Side chain swaps in a nanobody against an ABM domain protein

The surface this nanobody covered lay where helices meet the edge of a beta sheet, mixing hydrophobic side chains, charged residues and exposed backbone. It belonged to an ABM domain-containing protein from Fusobacteriaceae. All structures and binding effects described here were computed, and none was measured.

Target sequence: MILIIAKALVKDESLELFKREALELVKNSRGEDGCIEYSVYEDQEKSSVMTFVEKWEDRAAIEKHEGTEFFKEKIGRLISYSENIEITLNSEVL

Starting nanobody: QVQLQESGGGLVQAGGSLRLSCAASGNSDAMYAAGWYRQAPGKEREFVAAIFLADGTVYADSVKGRFTISRDNAKNTVYLQMNSLKPEDTAVYYCASFRDGYWGQGTQVTVSS

Structure prediction before any mutation:
Amino acid sequence: MILIIAKALVKDESLELFKREALELVKNSRGEDGCIEYSVYEDQEKSSVMTFVEKWEDRAAIEKHEGTEFFKEKIGRLISYSENIEITLNSEVL
Amino acid sequence: QVQLQESGGGLVQAGGSLRLSCAASGNSDAMYAAGWYRQAPGKEREFVAAIFLADGTVYADSVKGRFTISRDNAKNTVYLQMNSLKPEDTAVYYCASFRDGYWGQGTQVTVSS
Repeated sequence: MILIIAKALVKDESLELFKREALELVKNSRGEDGCIEYSVYEDQEKSSVMTFVEKWEDRAAIEKHEGTEFFKEKIGRLISYSENIEITLNSEVL
Repeated sequence: QVQLQESGGGLVQAGGSLRLSCAASGNSDAMYAAGWYRQAPGKEREFVAAIFLADGTVYADSVKGRFTISRDNAKNTVYLQMNSLKPEDTAVYYCASFRDGYWGQGTQVTVSS
């Protein structure tokens, strides 16, 4: 199981558009094989900071997700709305 | 620690080509999600191109069809092939590893008419 934490510092003028596109990405991703969890969160104090929390069965599931045309289209817009993006992949501590 | 080393910038005539390279050291997965940004004098830094684990690529509208991002996993290196260059492409180009939010120091690209 792999946990992905992705943080975006969203441009203030794009925040509403970012949230709309992000919710579509979340809804579509939750239906994909190997997706255990997919959600997006707004920082309670810095609303321009948006965090995706994703859980995937394995790396192959992530690669399949990132290869879809839906993902490529949505992520391109989300990146364009953002000043900075940071992504970490995390292993479960058992 | 990941360190990013950019190369390939320089002066080129309009219509010409350049190939930028960004090599990562210190982490074999540093470039699983990476991109290029640029900043022209007096302007905000803007997104140029990104590449993801499945070699999915995304481009800013201003460079679509002219720029190509690619990756060599064996070398932990990401490339930006820039064709049909225009004076508007003049900027400092920054490599970014989305892995941990690291940035390179930048390489200057100057396109003269």

Numbering runs sequentially along each chain, with no antibody scheme. At the start, the binder's CDR2 lay against the target's helices, from R59 to I79, with framework residue F47 also resting on target I79. CDR1 and CDR3 met the strand carrying target I85, I87 and L89. Each mutant was compared with the baseline, the best design up to that point.

The first mutant was F98→R, in CDR3. The phenylalanine had packed against target I85 and I87 and made a backbone hydrogen bond with I87. The predicted effect was negative. Arginine kept both contacts with I87 but traded the packing on I85 for a hydrogen bond to its backbone, probably a poor exchange on so hydrophobic a patch.

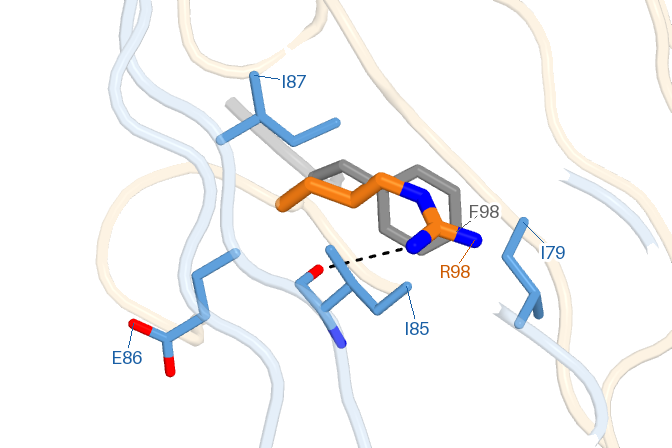
F98→R near target I85 and I87, with the old side chain gray, the new one orange and target residues blue. The close-ups each come from a single predicted structure, whose polar contacts are dashed; only those that persist from model to model count as bonds in the text.

D100→S changed a CDR3 aspartate that only grazed target E86 and I87. The predicted effect was neutral, and the baseline stayed. Serine found no lasting contact, suggesting that the aspartate had contributed little.

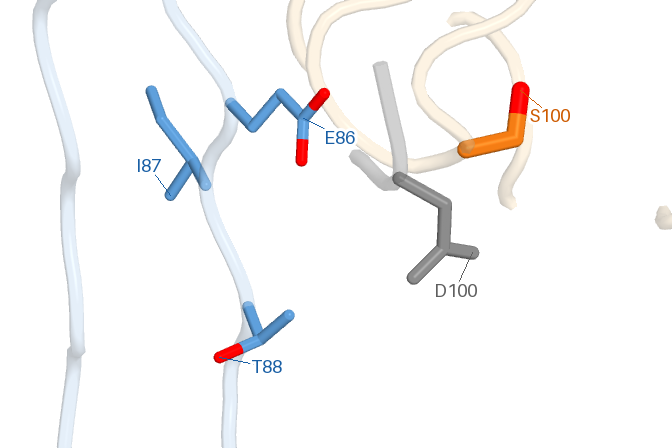
D100→S beside target E86, I87 and T88.

Next came A54→M in CDR2, where alanine had rested on target E63 and E66. Here the predicted effect was positive, and the mutant became the baseline. Methionine added packing on target R59 and I62 and a backbone hydrogen bond to E66. Elsewhere, binder G56 bonded to E66, Y32 bonded to the backbone of target L89, and F52 reached target I87. The long, flexible side chain seemed to fill space that alanine had left empty.

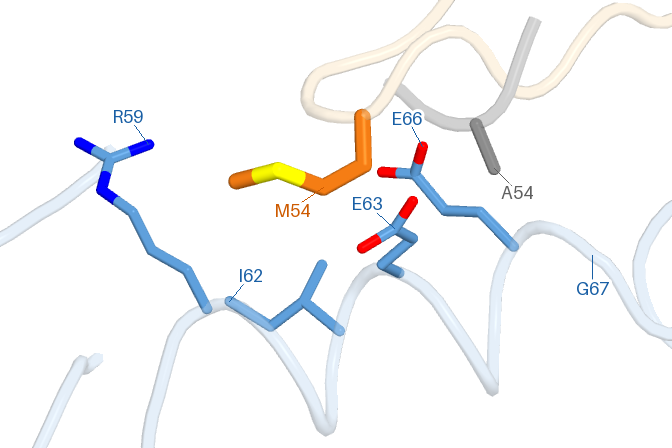
A54→M with target R59, I62, E63 and E66.

F52→Y + G56→E altered two CDR2 residues. F52 had packed on target F71, I75, I79 and I87, while G56 held its backbone bond to target E66. The predicted effect was strongly negative. Glutamate formed a salt bridge with target K72, but tyrosine retained only I79, and binder Y32 and L53 lost their hydrogen bonds. One new charge pair apparently could not make up for the wider disruption.

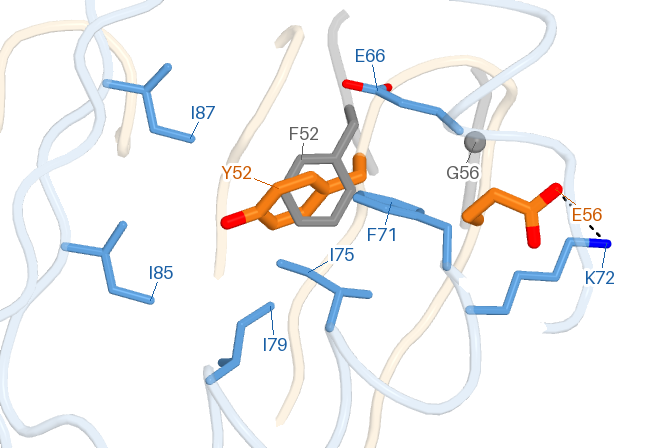
F52→Y + G56→E among target E66, F71, K72 and I79.

In F52→Y + D100→T, the same hydrophobic contacts of F52 were in play, along with D100's faint touch on target E86. This gave a negative predicted effect. Tyrosine kept the old partners and added target E66, threonine remained marginal, and binder Y32 came off target L89. A hydroxyl may be unwelcome among these greasy residues, though neither swap was tested alone.

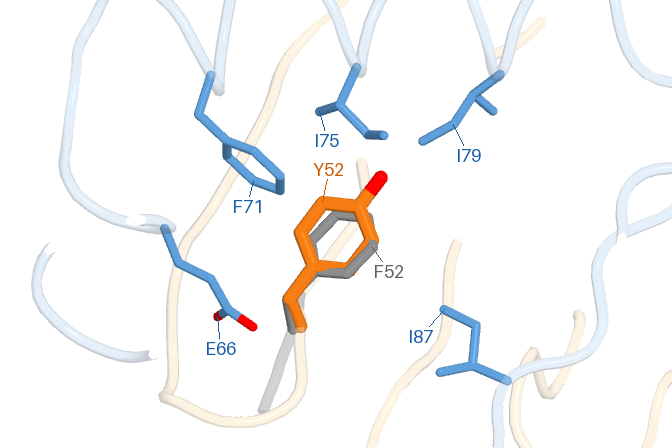
F52→Y with target E66, F71, I75, I79 and I87.

G56→L + V58→Y enlarged the glycine bonded to target E66 and a CDR2 valine lying on target K72 and I75. The pair had a large negative predicted effect. Leucine packed on target F71 and K72, and tyrosine added G76, but the glycine's bond vanished, as did binder Y32's bonds to the strand and binder F52's contact with F71. The extra bulk may have pushed the binder out of position.

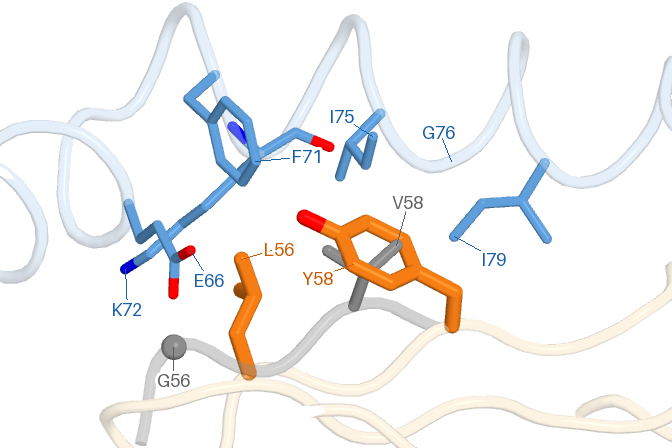
G56→L + V58→Y facing target F71, K72, I75 and G76.

A50→P + D55→E involved two peripheral CDR2 residues, which brushed target I79 and E66 respectively. The predicted effect came out negative. Proline settled on I79 and glutamate held nothing steadily. Binder M54 gave up target R59 and I62 to its neighbor L53, so proline's rigid backbone may have rearranged the loop.

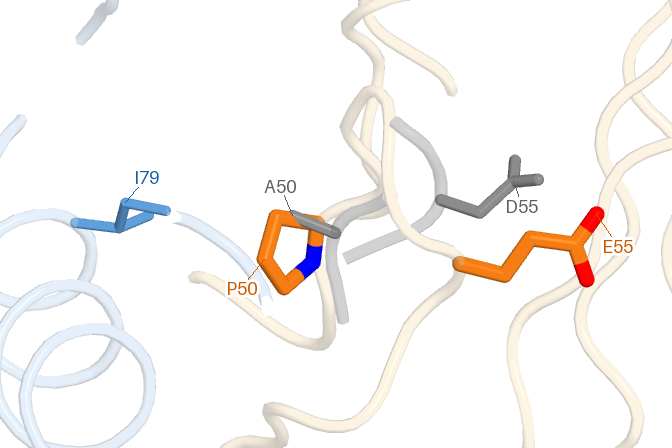
A50→P + D55→E with target I79.

The following mutant was L53→R + G101→Q. In CDR2, L53 had packed on target I4 and L89 and bonded through its backbone to E66; in CDR3, G101 had skimmed target I85. The predicted effect was sharply negative. Arginine formed a salt bridge with target E63 but sat near the like-charged R59, with the leucine's contacts gone. Glutamine bonded to target N84, while binder Y32 lost its bonds to the strand. Giving up a hydrophobic anchor was a plausible cause.

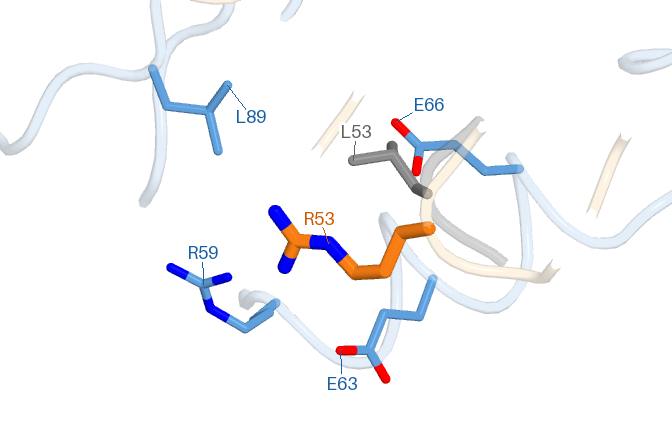
L53→R near target R59, E63, E66 and L89, with the old binder laid onto the new pose.

F52→L + D100→N returned to the ring lying on target F71, I75, I79 and I87 and the aspartate at the fringe of target E86. The predicted effect was negligible, so neither swap was kept. Leucine packed only on target E66 and F71, and asparagine stayed peripheral. Binder L53 picked up target I87 and binder F98 reached target I79, perhaps compensating for the missing ring.

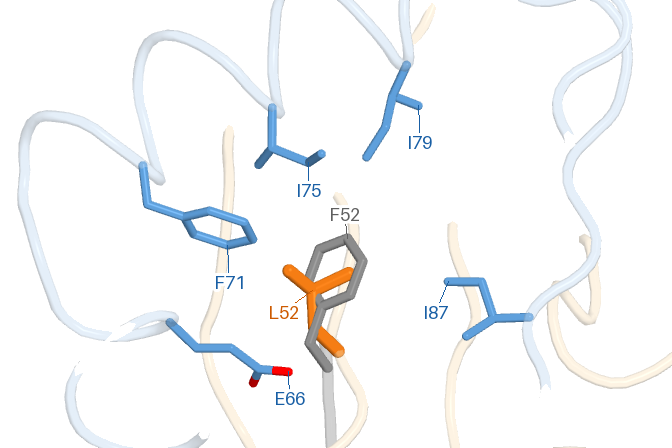
F52→L with target E66, F71, I75, I79 and I87.

G56→N + D100→R replaced the glycine bonded to target E66 and that same loosely engaged aspartate. For this mutant the predicted effect was negative. Asparagine bonded to the backbone of E66 and packed on target K72, and arginine made a backbone bond with target I87. However, binder Y32 again lost its strand bonds and binder F52 left target F71, echoing the disturbance seen with leucine at binder position 56.

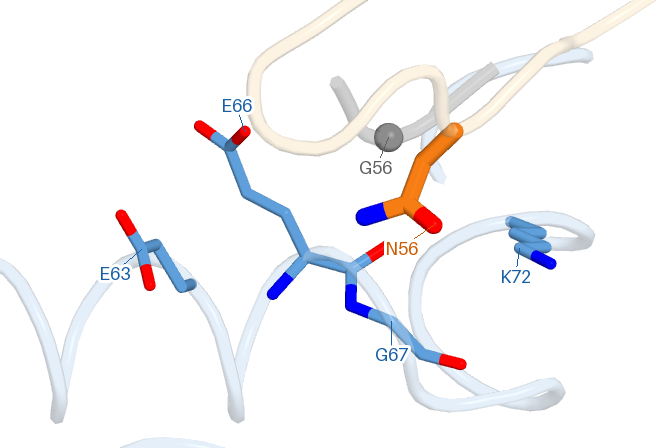
G56→N beside target E63, E66, G67 and K72.

With F52→M + D100→L, the ring on target F71, I75, I79 and I87 and the aspartate near target E86 both became aliphatic. The predicted effect was positive, and both swaps joined the baseline. Methionine packed on target E66, F71 and I75, while binder L53 gained target I87 and binder F47 gained target S80. The new leucine had no stable partner. A flexible side chain may have suited the helical face, but the credit belonged to the pair.

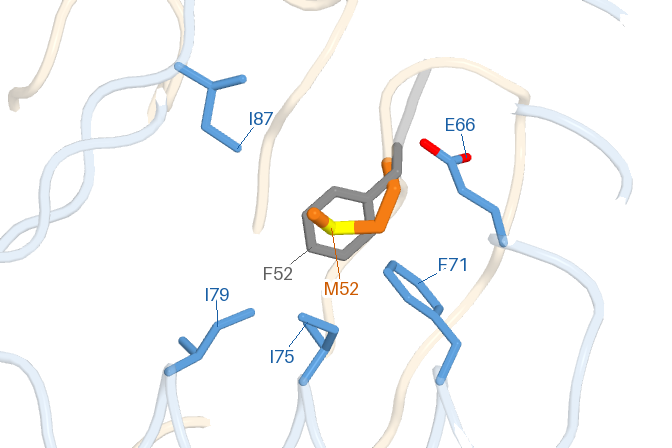
F52→M with target E66, F71, I75, I79 and I87.

Y102→F removed the hydroxyl from a CDR3 tyrosine that scarcely reached target N84. The predicted effect was essentially nil, and the tyrosine stayed. Phenylalanine was just as remote, so the hydroxyl probably did little there.

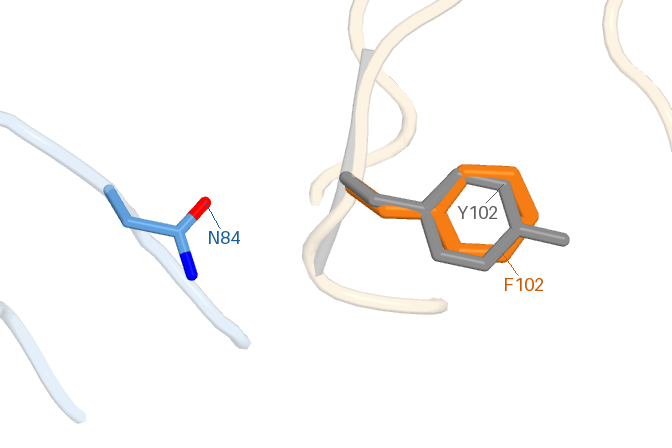
Y102→F near target N84.

D55→W + S97→F put large rings in place of a CDR2 aspartate grazing target E66 and a CDR3 serine grazing target I85. A strongly negative predicted effect followed. Neither ring gained real contact, and binder M52 slipped off target I75. These small contact changes did not explain so large a drop.

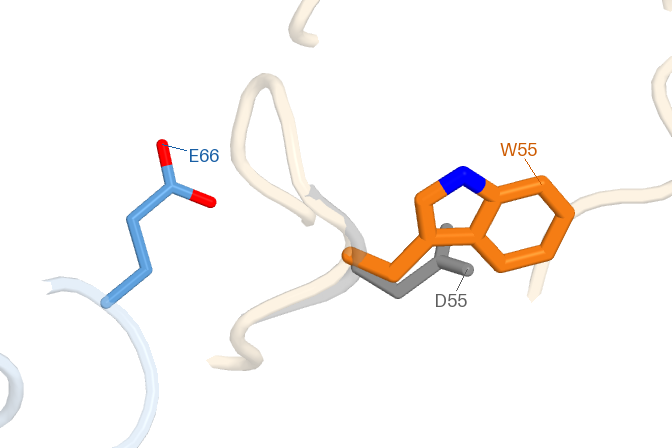
D55→W near target E66.

M54→K + S97→Y changed the methionine spanning target R59, I62, E63 and E66, together with the serine near target I85. The predicted effect was heavily negative. Lysine kept only E63, tyrosine found no partner, and binder L53 and G56 lost contacts too. A charged tip probably suited the patch around target R59 and I62 poorly, although the tyrosine may have shared the blame.

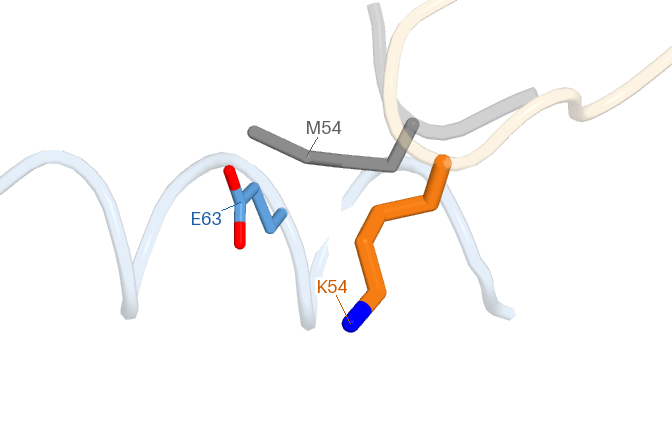
M54→K with target E63, with the old binder laid onto the new pose.

S97→H + G101→F lay wholly in CDR3, where the serine had brushed target I85 and the glycine's backbone now bonded to target N84. Its predicted effect was negative. Phenylalanine packed on N84 and I85, but the bond disappeared, binder F98 lost I85, and histidine held nothing. The new ring may have crowded F98 away.

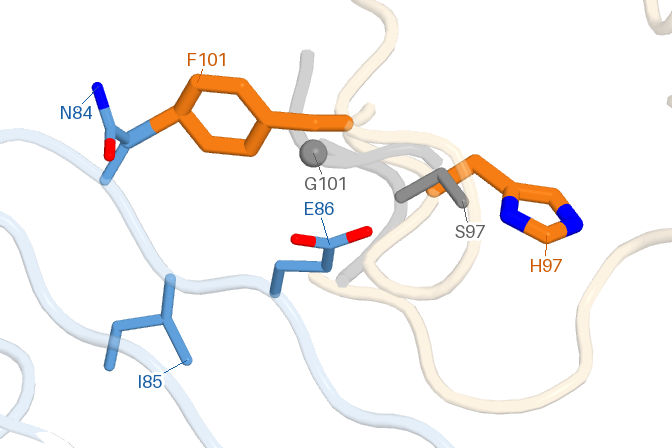
S97→H + G101→F along target N84, I85 and E86.

Y32→E + G56→A swapped the CDR1 tyrosine resting on target L89 and the glycine bonded to target E66. The predicted effect was positive, making this the new baseline. Alanine packed on E66, while glutamate had no lasting contact. Binder L53 and R99 took over L89, though binder M52 lost target E66 and I75. A methyl group may have fitted where larger side chains had not, but the two swaps could not be separated.

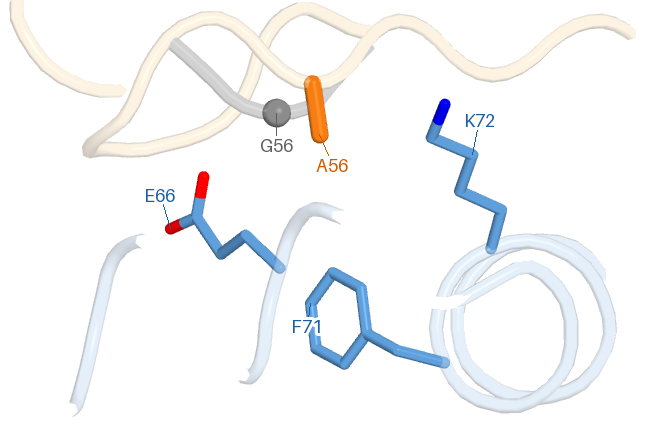
G56→A beside target E66, F71 and K72.

D55→G removed the side chain of the aspartate at the margin of target E66. There was no appreciable predicted effect, and the baseline stood. Glycine was equally marginal, suggesting that this side chain did little at the interface.

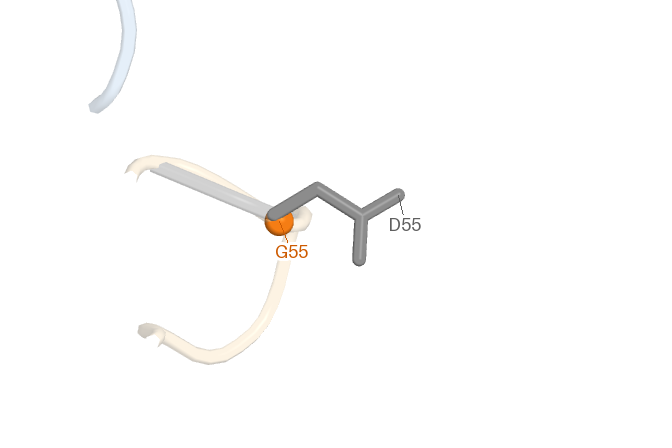
D55→G, with no target residue close enough to be drawn.

M54→W + R99→I replaced the methionine on target R59, I62, E63 and E66 and a CDR3 arginine that packed on target I87 and L89 and bonded to the backbone of I87. The predicted effect was markedly negative. Tryptophan reached L89 and bonded to E63 but let go of E66. Isoleucine hardly met the strand, and binder M52 lost target F71. Loosening helix and strand contacts together probably outweighed the gains.

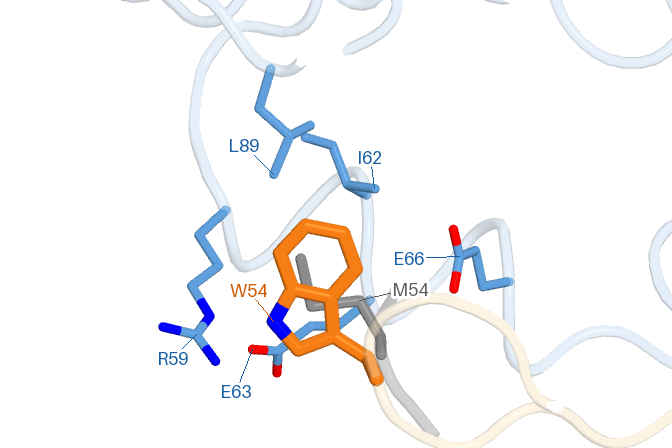
M54→W with target R59, I62, E63, E66 and L89.

The best design overall carried Y32→E + F52→M + A54→M + G56→A + D100→L. Its predicted binding was far better than that of the start, and its interface was modelled with confidence, although framework residue E44 sat near the like-charged target E13.

Final nanobody: QVQLQESGGGLVQAGGSLRLSCAASGNSDAMEAAGWYRQAPGKEREFVAAIMLMDATVYADSVKGRFTISRDNAKNTVYLQMNSLKPEDTAVYYCASFRLGYWGQGTQVTVSS

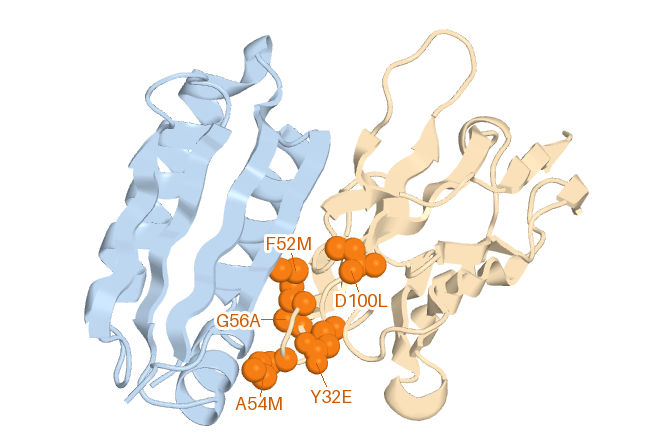
The final complex, with the target pale blue, the binder pale orange and side chains that differ from the start as orange spheres.

On the helical side of this target, the predictions favored flexible, nonpolar side chains in CDR2. The clearest case was methionine at binder position 54, covering target R59, I62, E63 and E66. The best design also had binder M52 on target F71, a small A56 against target E66, and L53 bonding to E66 while packing on target L89. Binder V58 covered target I75 and G76, and F47 covered I79 and S80.

Along the strand, the predictions favored keeping binder F98 on target I79, I85 and I87, with its backbone paired to I87. Binder R99 bonded to the same residue, and G101 to target N84. Binder positions 55, 100 and 102 each tolerated a modest swap.

The predictions went against arginine at binder position 98. They also disfavored, always in paired swaps, tyrosine at 52, arginine at 53, lysine or tryptophan at 54, side chains larger than alanine at 56, rings at 97 and bulk at 101. New salt bridges did not rescue mutants that lost hydrophobic packing and backbone hydrogen bonds.